Mutating a minibinder against a Nocardia CBS domain-containing protein

The target is a CBS domain-containing protein from Nocardia: MTTARDLMRPGAQWISKEQTVTNAARIMAARGLDALVVADENDRMCGIITYRDIVLRCLAANLPPDRTTVGMLCHSGTPRWVDSKADAAEVVETMNTNRVDHLPVVEDRQLIGTIGERDLLPYLDDQQLGAFARAHVSVN

The starting binder: SKPPRLQISMMSEPKLQKLYDEVMRKLNSGDVSPEERALLEKIAAGLKRYMENGGDVSEEFVNKLNDDLDEYDDRFKNQ

Folding the sequences together gives this model.
Amino acid sequence: MTTARDLMRPGAQWISKEQTVTNAARIMAARGLDALVVADENDRMCGIITYRDIVLRCLAANLPPDRTTVGMLCHSGTPRWVDSKADAAEVVETMNTNRVDHLPVVEDRQLIGTIGERDLLPYLDDQQLGAFARAHVSVN
Amino acid sequence: SKPPRLQISMMSEPKLQKLYDEVMRKLNSGDVSPEERALLEKIAAGLKRYMENGGDVSEEFVNKLNDDLDEYDDRFKNQ
């Protein structure tokens, strides 16, 4: 069974919620990352930020990235992460239900990696792929 | 320096229940030291209260529960 641990981009990659969106973008560019986990002042996970979030929720919203913090863009509400042993179907369901394209992967309460939509594609059959595409393209 | 940890507010009710059940399983096993038992009892009580109130508890309570979980992981689980 293929799990989130098998599919994920390994390694904890995170940023403090008090850092600027500009700093997040620079880290993403320097390290080739699509996403960063967001940590609060107590070194606890409080969200995830993607380059999609930066474009849509900072730049398109006419917020200045040099003075907008990552914390200002974090979603509140229902927890969004998957266990390291979650199979691909559970990851897809979690992304679809929460309308997110990246999720933190957690083992024993600790961040171990991130998994994005693109990490799942090679492991989905045609029916799963169609359902996944419909959930992320047609959901409004 | 250390990767961030999951906090209680990011856990769904089924995941909170699973965590609570694991804590109770360890307590009921009888294979824990007095220090480990005392901390697990605090965590169990905190989780139970958090779940019973649907997460509608003070920020101070949530911080204390997260502190207890982090302490447990530091002292008994991850090192």

All structures and binding outcomes here are computational estimates, and none has been measured.

Q: Step 1 applies p.Pro4Gly + p.Asp67Ala to the starting binder. Pro4 packs against target Trp14, Ala39, Arg44, Met45 and Leu111, and Asp67 forms a salt bridge with target Arg44. What happens?

A: The variant is predicted to bind much more weakly. Gly4 keeps a backbone hydrogen bond to target Leu111 but none of the packing, and Ala67 makes no lasting contact. Removing a rigid, well-nestled ring and removing a charge pair could both contribute.

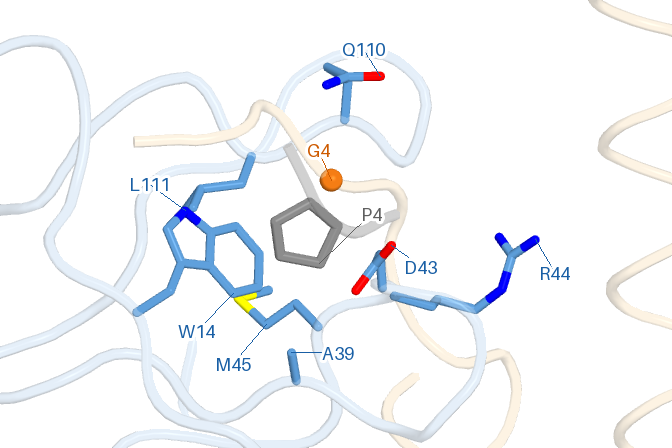
Binder p.Pro4Gly near target Trp14, Ala39 and Leu111, with the old side chain gray, the new one orange and target residues blue. In every panel, a dashed line is a polar contact in that particular model; a bond that most other predictions lack is treated as absent in the text.

Q: Step 2 tries p.Leu6Ala + p.Asp73Asn on the starting binder. Leu6 lies against target Met45, Trp81, Val106 and Arg109, and Asp73 pairs with that arginine's charge. How does it fare?

A: Predicted binding is far weaker, and no reliable pose emerges. Alanine is probably too short to fill leucine's largely hydrophobic site, while neutral asparagine cannot form a salt bridge.

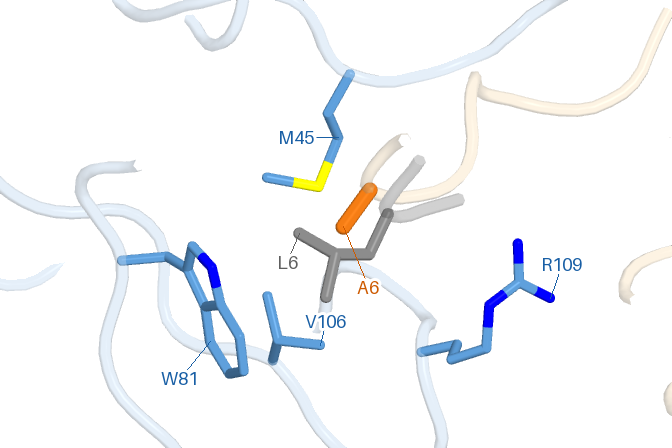
Binder p.Leu6Ala, overlaid on the earlier pose, with target Met45, Trp81, Val106 and Arg109.

Q: Step 3 is p.Arg5Phe + p.Asp70Glu + p.Asp73His. The backbone of Arg5 hydrogen-bonds to target Asp43 and Met45. Asp70 forms salt bridges with target Arg44 and Arg109, and Asp73 with Arg109. What follows?

A: This design is predicted to bind much more weakly, in a different pose. Phe5 rests on target Asp43 and Arg44 without the backbone bonds, and His73 touches target Asn42. Glu70 keeps both salt bridges, so suspicion falls more on the other two mutations.

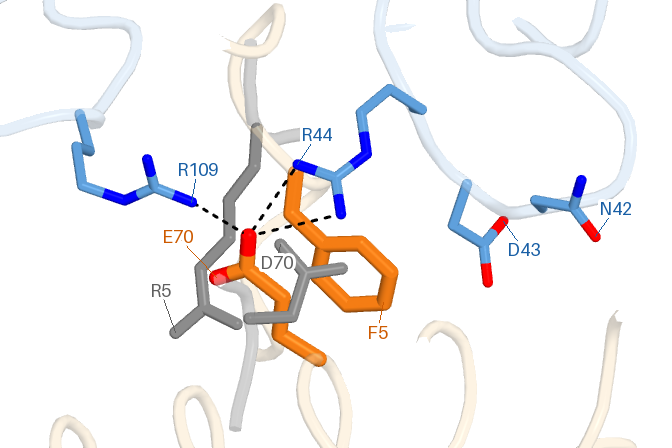
Binder p.Arg5Phe + p.Asp70Glu with target Asn42, Asp43, Arg44 and Arg109.

Q: In step 4, p.Lys2Leu + p.Pro3Asn replaces a lysine that grazes target Trp14 and Gln110, and a proline that packs on both and on target Ala12. What is the effect?

A: The model predicts far weaker binding. Asn3 sits elsewhere, hydrogen-bonding to target Arg44 and Met45 and touching Pro79 and Trp81, while Leu2 makes only glancing contact. The binder's N-terminal loop appears to have slipped from its original seat.

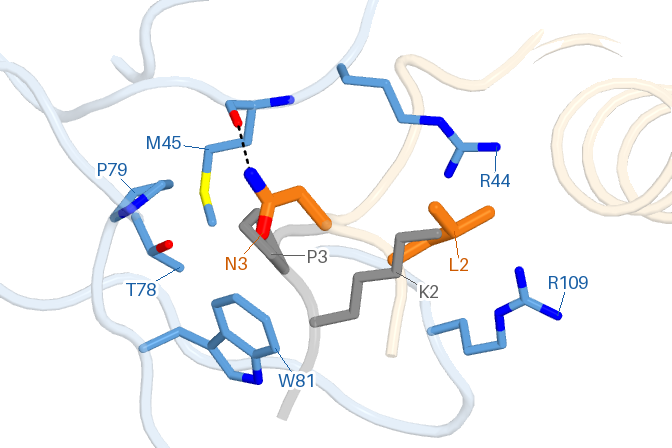
Binder p.Pro3Asn + p.Lys2Leu with target Arg44, Met45, Pro79 and Trp81, the old binder overlaid on the new pose.

Q: Step 5 makes p.Lys15Met + p.Asn66Phe + p.Asn78Leu. Lys15 leans on target Trp81, Asn66 touches target Arg44 and makes a backbone hydrogen bond to it, and Asn78 has no stable contact. Do hydrophobic replacements help?

A: The variant is predicted to bind more weakly. Met15 and Phe66 keep the packing, and Leu78 stays uninvolved. Target Arg44 gains a hydrogen bond from binder Asn63 but loses the one from position 66 and its salt bridge to binder Asp70. The bulky ring may disturb the polar groups around that arginine.

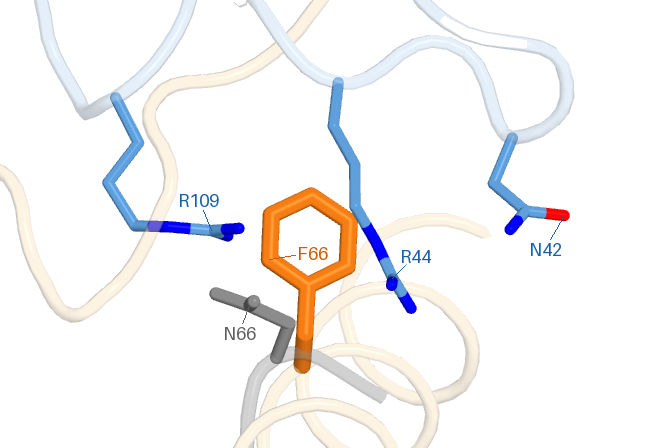
Binder p.Asn66Phe with target Asn42, Arg44 and Arg109.

Q: Step 6 introduces p.Gln7Pro + p.Ser12Asp + p.Glu22Lys. Gln7 hydrogen-bonds to target Asp40 and the Met45 backbone and packs on Arg44. Ser12 and Glu22 have no regular partners. What results?

A: This design is predicted to bind more tightly and becomes the best design so far. Pro7 gives up the hydrogen bonds and packs on target Arg44 and Met45. Asp12 just reaches target Arg80, and Lys22 target Asp108, each an opposite charge. A stiffer loop or better charge matching could explain the gain.

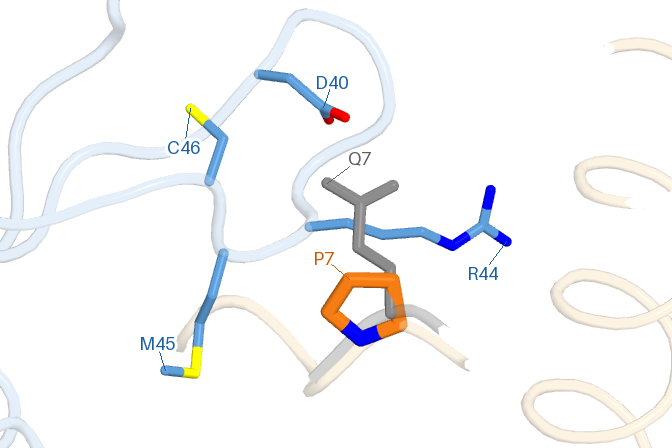
Binder p.Gln7Pro with target Asp40, Arg44, Met45 and Cys46.

Q: Step 7 adds p.Pro4Phe + p.Arg5Lys to the step 6 design. Pro4 nestles among target Trp14, Ala39, Arg44, Met45 and Leu111, and Arg5 bonds through its backbone to target Asp43 and Met45. How does this compare?

A: Much weaker binding is predicted. Lys5 preserves the backbone bonds. Phe4 still touches target Trp14, Ala39 and Leu111 but trades Arg44 and Met45 for Asp43, and binder Pro3 and Leu6 lose some packing. Together with step 1, this suggests a site suited to proline's compact ring.

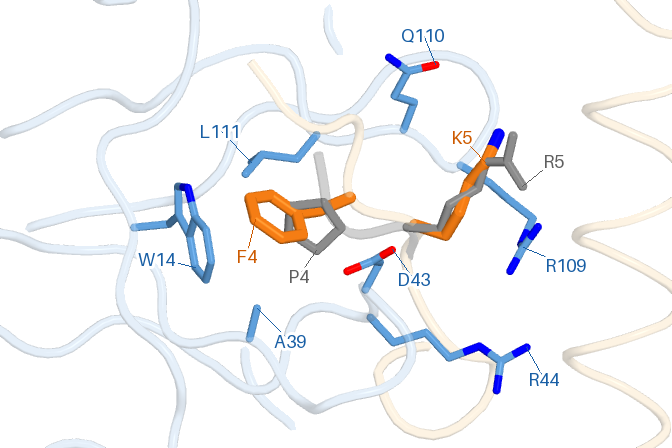
Binder p.Pro4Phe + p.Arg5Lys with target Trp14, Ala39, Asp43 and Leu111.

Q: Step 8 puts p.Lys15Glu + p.Leu19Gln into the step 6 design. Both lie in the binder's first helix, where Lys15 touches target Trp81 and Leu19 has no steady partner. What happens?

A: The variant is predicted to bind more tightly and takes over as the best design so far. Glu15 still rests on target Trp81, despite the like charge of target Asp83 nearby. Gln19 reaches target Arg109, as do binder Arg5 and Met11, and binder Lys18 forms a salt bridge with Asp83. The benefit may come from the helix settling against this surface.

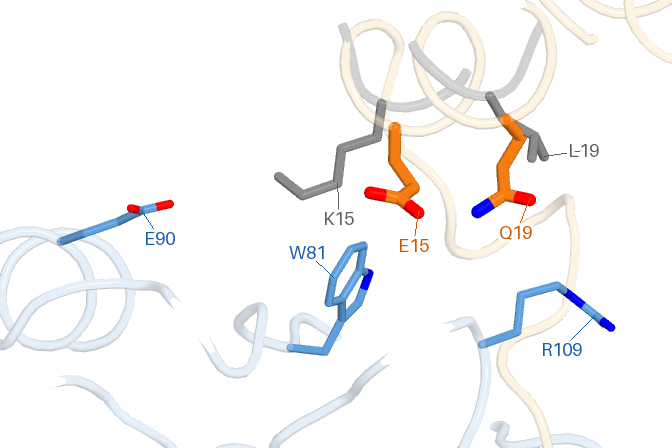
Binder p.Lys15Glu + p.Leu19Gln with target Trp81, Glu90 and Arg109.

Q: Step 9 tests p.Leu39Ala + p.Asp56Lys + p.Asn66Asp on the step 8 design. Of these residues only Asn66 holds a contact, packing and hydrogen-bonding with target Arg44. What is the outcome?

A: Predicted binding is about the same, so the step 8 design stays. Asp66, similar in size to asparagine, keeps both contacts but adds no salt bridge. Ala39 and Lys56 do not engage the target.

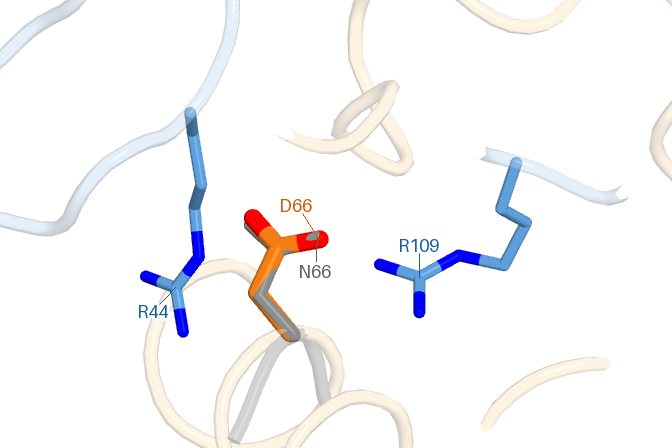
Binder p.Asn66Asp with target Arg44 and Arg109.

Q: Step 10 brings p.Lys2Ile + p.Arg5Asn + p.Leu69Asp. Lys2 brushes target Trp14, Arg5 makes backbone bonds to target Asp43 and Met45, and both Arg5 and Leu69 pack on target Arg109. How does the design respond?

A: It is predicted to bind far more weakly, with no trustworthy pose from which to read contacts. Short polar side chains at 5 and 69 may fail to cover the long stem of target Arg109, though this is conjecture.

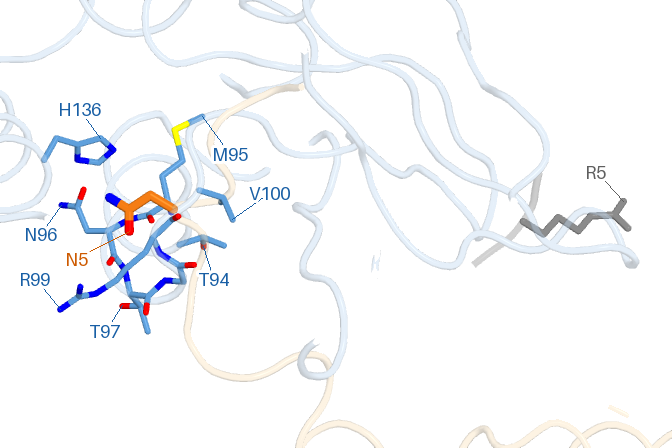
Binder p.Arg5Asn, overlaid on the earlier pose, with target Thr94 through Val100 and His136.

Q: Step 11 is p.Leu6Tyr + p.Pro7Asp. Leu6 sits among target Met45, Trp81, Val106 and Arg109, and Pro7 lies on target Arg44 and Met45. What do these replacements do?

A: Binding is predicted to be much weaker. Tyr6 touches the same four residues but loses one hydrogen bond to target Arg109. Asp7 leaves target Met45 and sits near the like charge of target Asp40, and the binder's Lys18 loses its salt bridge. Crowding at 6 and repulsion at 7 are both plausible.

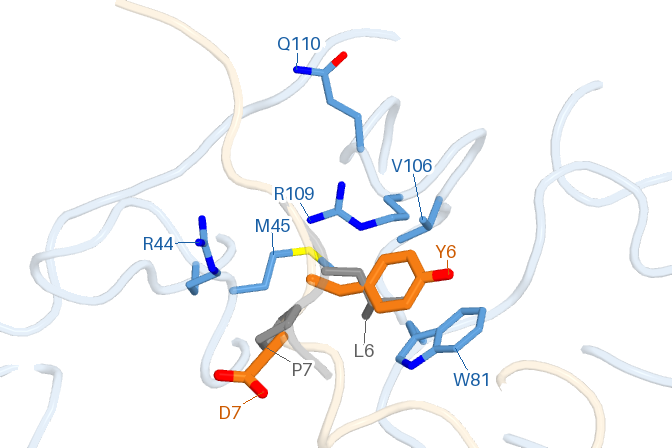
Binder p.Leu6Tyr + p.Pro7Asp with target Arg44, Met45, Trp81, Val106 and Arg109.

Q: Step 12 combines p.Leu16Ala + p.Asn66Asp + p.Asp68His. Asn66 contacts target Arg44, while Leu16 and Asp68 have no lasting target partners. What changes?

A: Predicted affinity hardly moves, and the variant is set aside. Asp66 keeps the same contacts, and Ala16 and His68 make none. Binder Lys77 gains a salt bridge with target Asp108, without evident benefit.

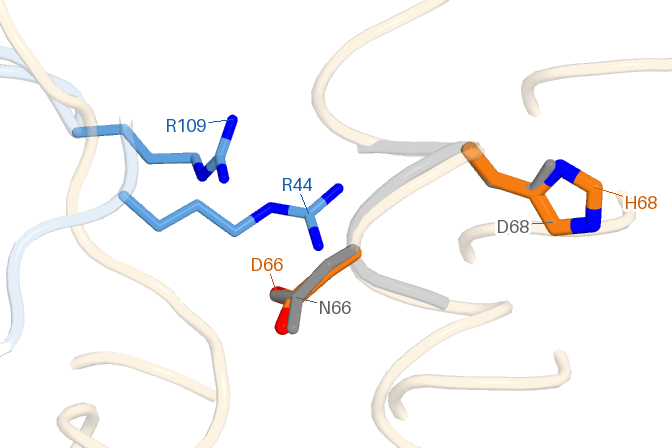
Binder p.Asn66Asp + p.Asp68His with target Arg44 and Arg109.

Q: Step 13 tries p.Asp12Asn + p.Asn53Ser + p.Asn66Asp. In the best design so far, Asp12 forms a salt bridge with target Arg80, Asn53 has no stable contact, and Asn66 meets target Arg44. What is the result?

A: The variant is predicted to bind about as tightly and is not kept. Asn12 loses the salt bridge and only skims target Trp81, Ser53 stays uninvolved, and Asp66 behaves as before. That bridge seems dispensable, perhaps because water competes for exposed charges.

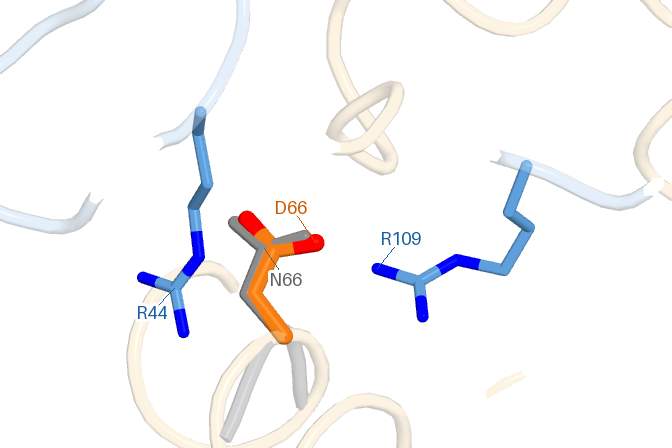
Binder p.Asn66Asp beside target Arg44 and Arg109.

Q: Step 14 makes p.Pro3Lys + p.Gln17Arg. Pro3 packs on target Ala12 and Trp14, and Gln17 has no regular contact. How does this fare?

A: Little changes in predicted binding, and the step 8 design remains. Lys3 covers the same two target residues, probably with its hydrocarbon stem, while Arg17 finds no partner. Position 3 apparently does not require proline.

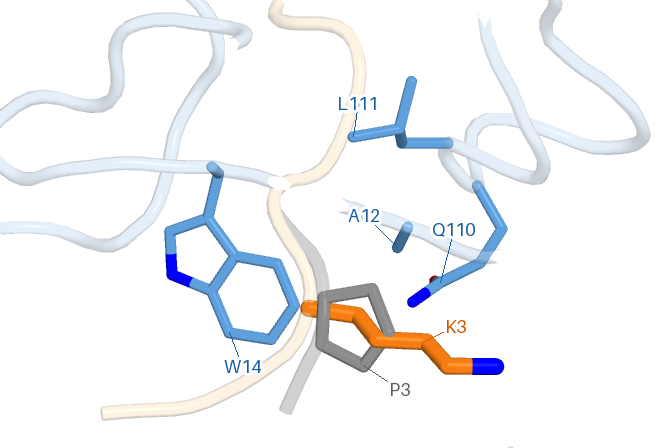
Binder p.Pro3Lys with target Ala12, Trp14, Gln110 and Leu111.

Q: Step 15 applies p.Ser1Trp + p.Pro3Ile + p.Asp67Trp. Ser1 grazes target Trp14, Pro3 lies on target Ala12 and Trp14, and Asp67 pairs with target Arg44. What follows?

A: The design is predicted to bind far more weakly. Neither new tryptophan finds a steady contact, and the salt bridge is gone. Ile3 leaves its patch and makes a backbone hydrogen bond to target Arg44. As in step 4 the loop seems displaced, though losing Asp67 may also matter.

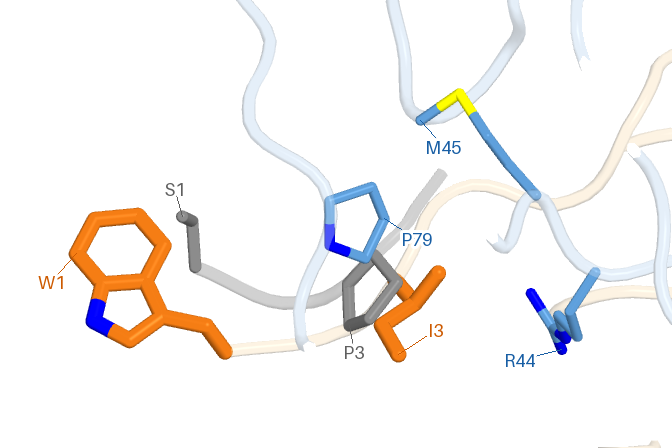
Binder p.Pro3Ile + p.Ser1Trp with target Arg44, Met45 and Pro79, the old binder overlaid on the new pose.

Q: Step 16 pairs p.Asn66Asp + p.Tyr72Trp in the binder's third helix. Asn66 packs and hydrogen-bonds with target Arg44, and Tyr72 has no steady contact. What is the effect?

A: Predicted binding stays level, so neither mutation is kept. Trp72 does not engage the target, and Asp66 now packs on target Arg44 without the hydrogen bond. Losing that bond alone therefore seems unlikely to explain step 5.

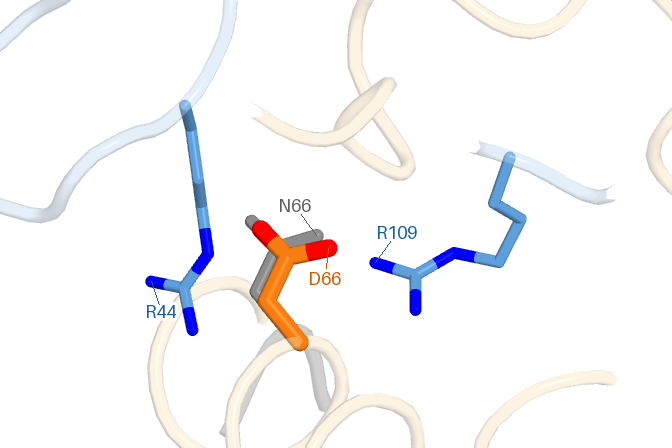
Binder p.Asn66Asp shown with target Arg44 and Arg109.

Q: Step 17 is p.Pro7Gln + p.Glu15Tyr + p.Gln19Leu, restoring two starting residues. Pro7 touches target Arg44 and Met45, Glu15 target Trp81, and Gln19 target Arg109. What happens?

A: The variant is predicted to bind about equally well and is not adopted. Gln7 regains its hydrogen bond to the target Met45 backbone, and Tyr15 packs on target Trp81. Leu19 loses contact, and binder Lys18 loses its salt bridge. Tyrosine may offset these losses, or Pro7 and Gln19 may matter little individually.

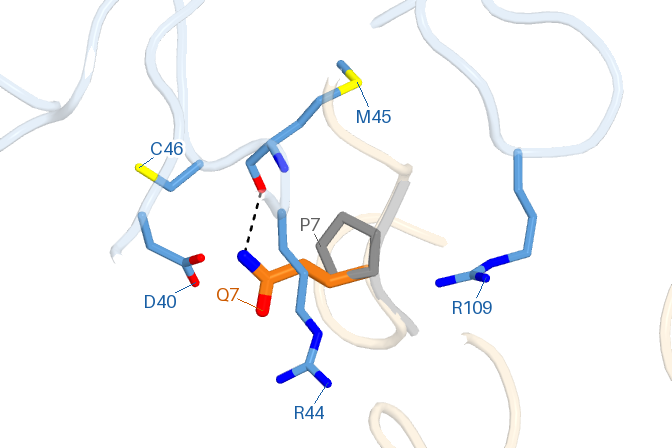
Binder p.Pro7Gln with target Asp40, Arg44 and Met45.

Q: Step 18 tests p.Asp12Ser + p.Glu15Tyr + p.Asn66Asp. Asp12 pairs with target Arg80, Glu15 rests on target Trp81 near Asp83, and Asn66 contacts target Arg44. How does it compare?

A: Predicted binding is essentially unchanged, and the mutations are dropped. Tyr15 packs on target Trp81 and hydrogen-bonds to the target Arg109 backbone, and Asp66 keeps its contacts. The salt bridges from binder positions 12 and 18 disappear, so gains and losses may cancel.

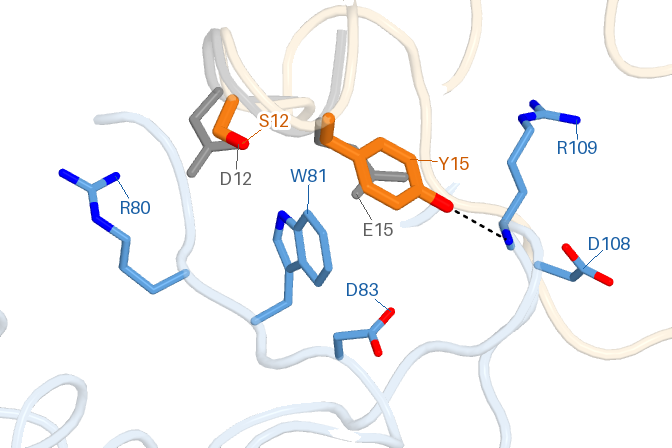
Binder p.Glu15Tyr + p.Asp12Ser with target Arg80, Trp81, Asp83 and Arg109.

The best design overall comes from step 8 and carries p.Gln7Pro + p.Ser12Asp + p.Lys15Glu + p.Leu19Gln + p.Glu22Lys. It is predicted to bind more tightly than the start, with a confidently modelled interface.

Its sequence: SKPPRLPISMMDEPELQKQYDKVMRKLNSGDVSPEERALLEKIAAGLKRYMENGGDVSEEFVNKLNDDLDEYDDRFKNQ

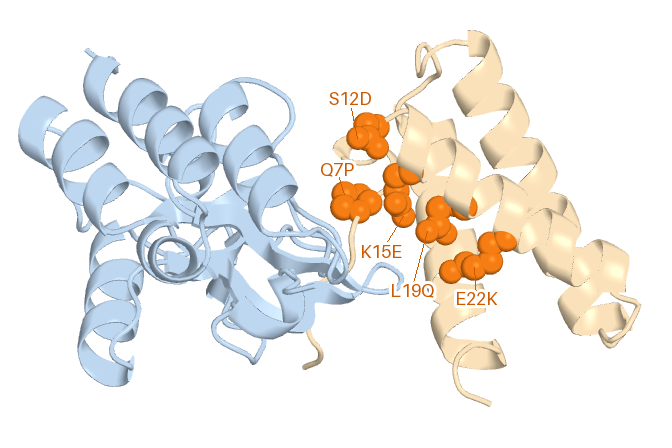
The whole final complex, with the target pale blue, the binder pale orange and side chains that differ from the start as orange spheres.

What does this target want? The predictions favor a closely fitted N-terminal loop on the binder: compact proline at 4 against target Trp14, Ala39 and Leu111, and leucine at 6 among target Met45, Trp81 and Val106, beside binder Met10. Position 3 can be proline or lysine lying on target Ala12 and Trp14, and 7 can be proline or glutamine. Arginine at 5, with its backbone bonds to target Asp43 and Met45, is best retained.

They also favor acidic side chains at binder 67, 70 and 73 facing target Arg44 and Arg109, leucine at 69, and small polar asparagine or aspartate at 66. Binder position 15 accepts glutamate or tyrosine against target Trp81, and the salt bridges from 12 and 18 look optional.

The changes to avoid are shrinking or enlarging binder residues 4 and 6, displacing the loop, placing an acid near target Asp40, putting a bulky ring at binder 66, and removing the acids that face the two arginines. Since every step combines mutations, each of these preferences is an inference.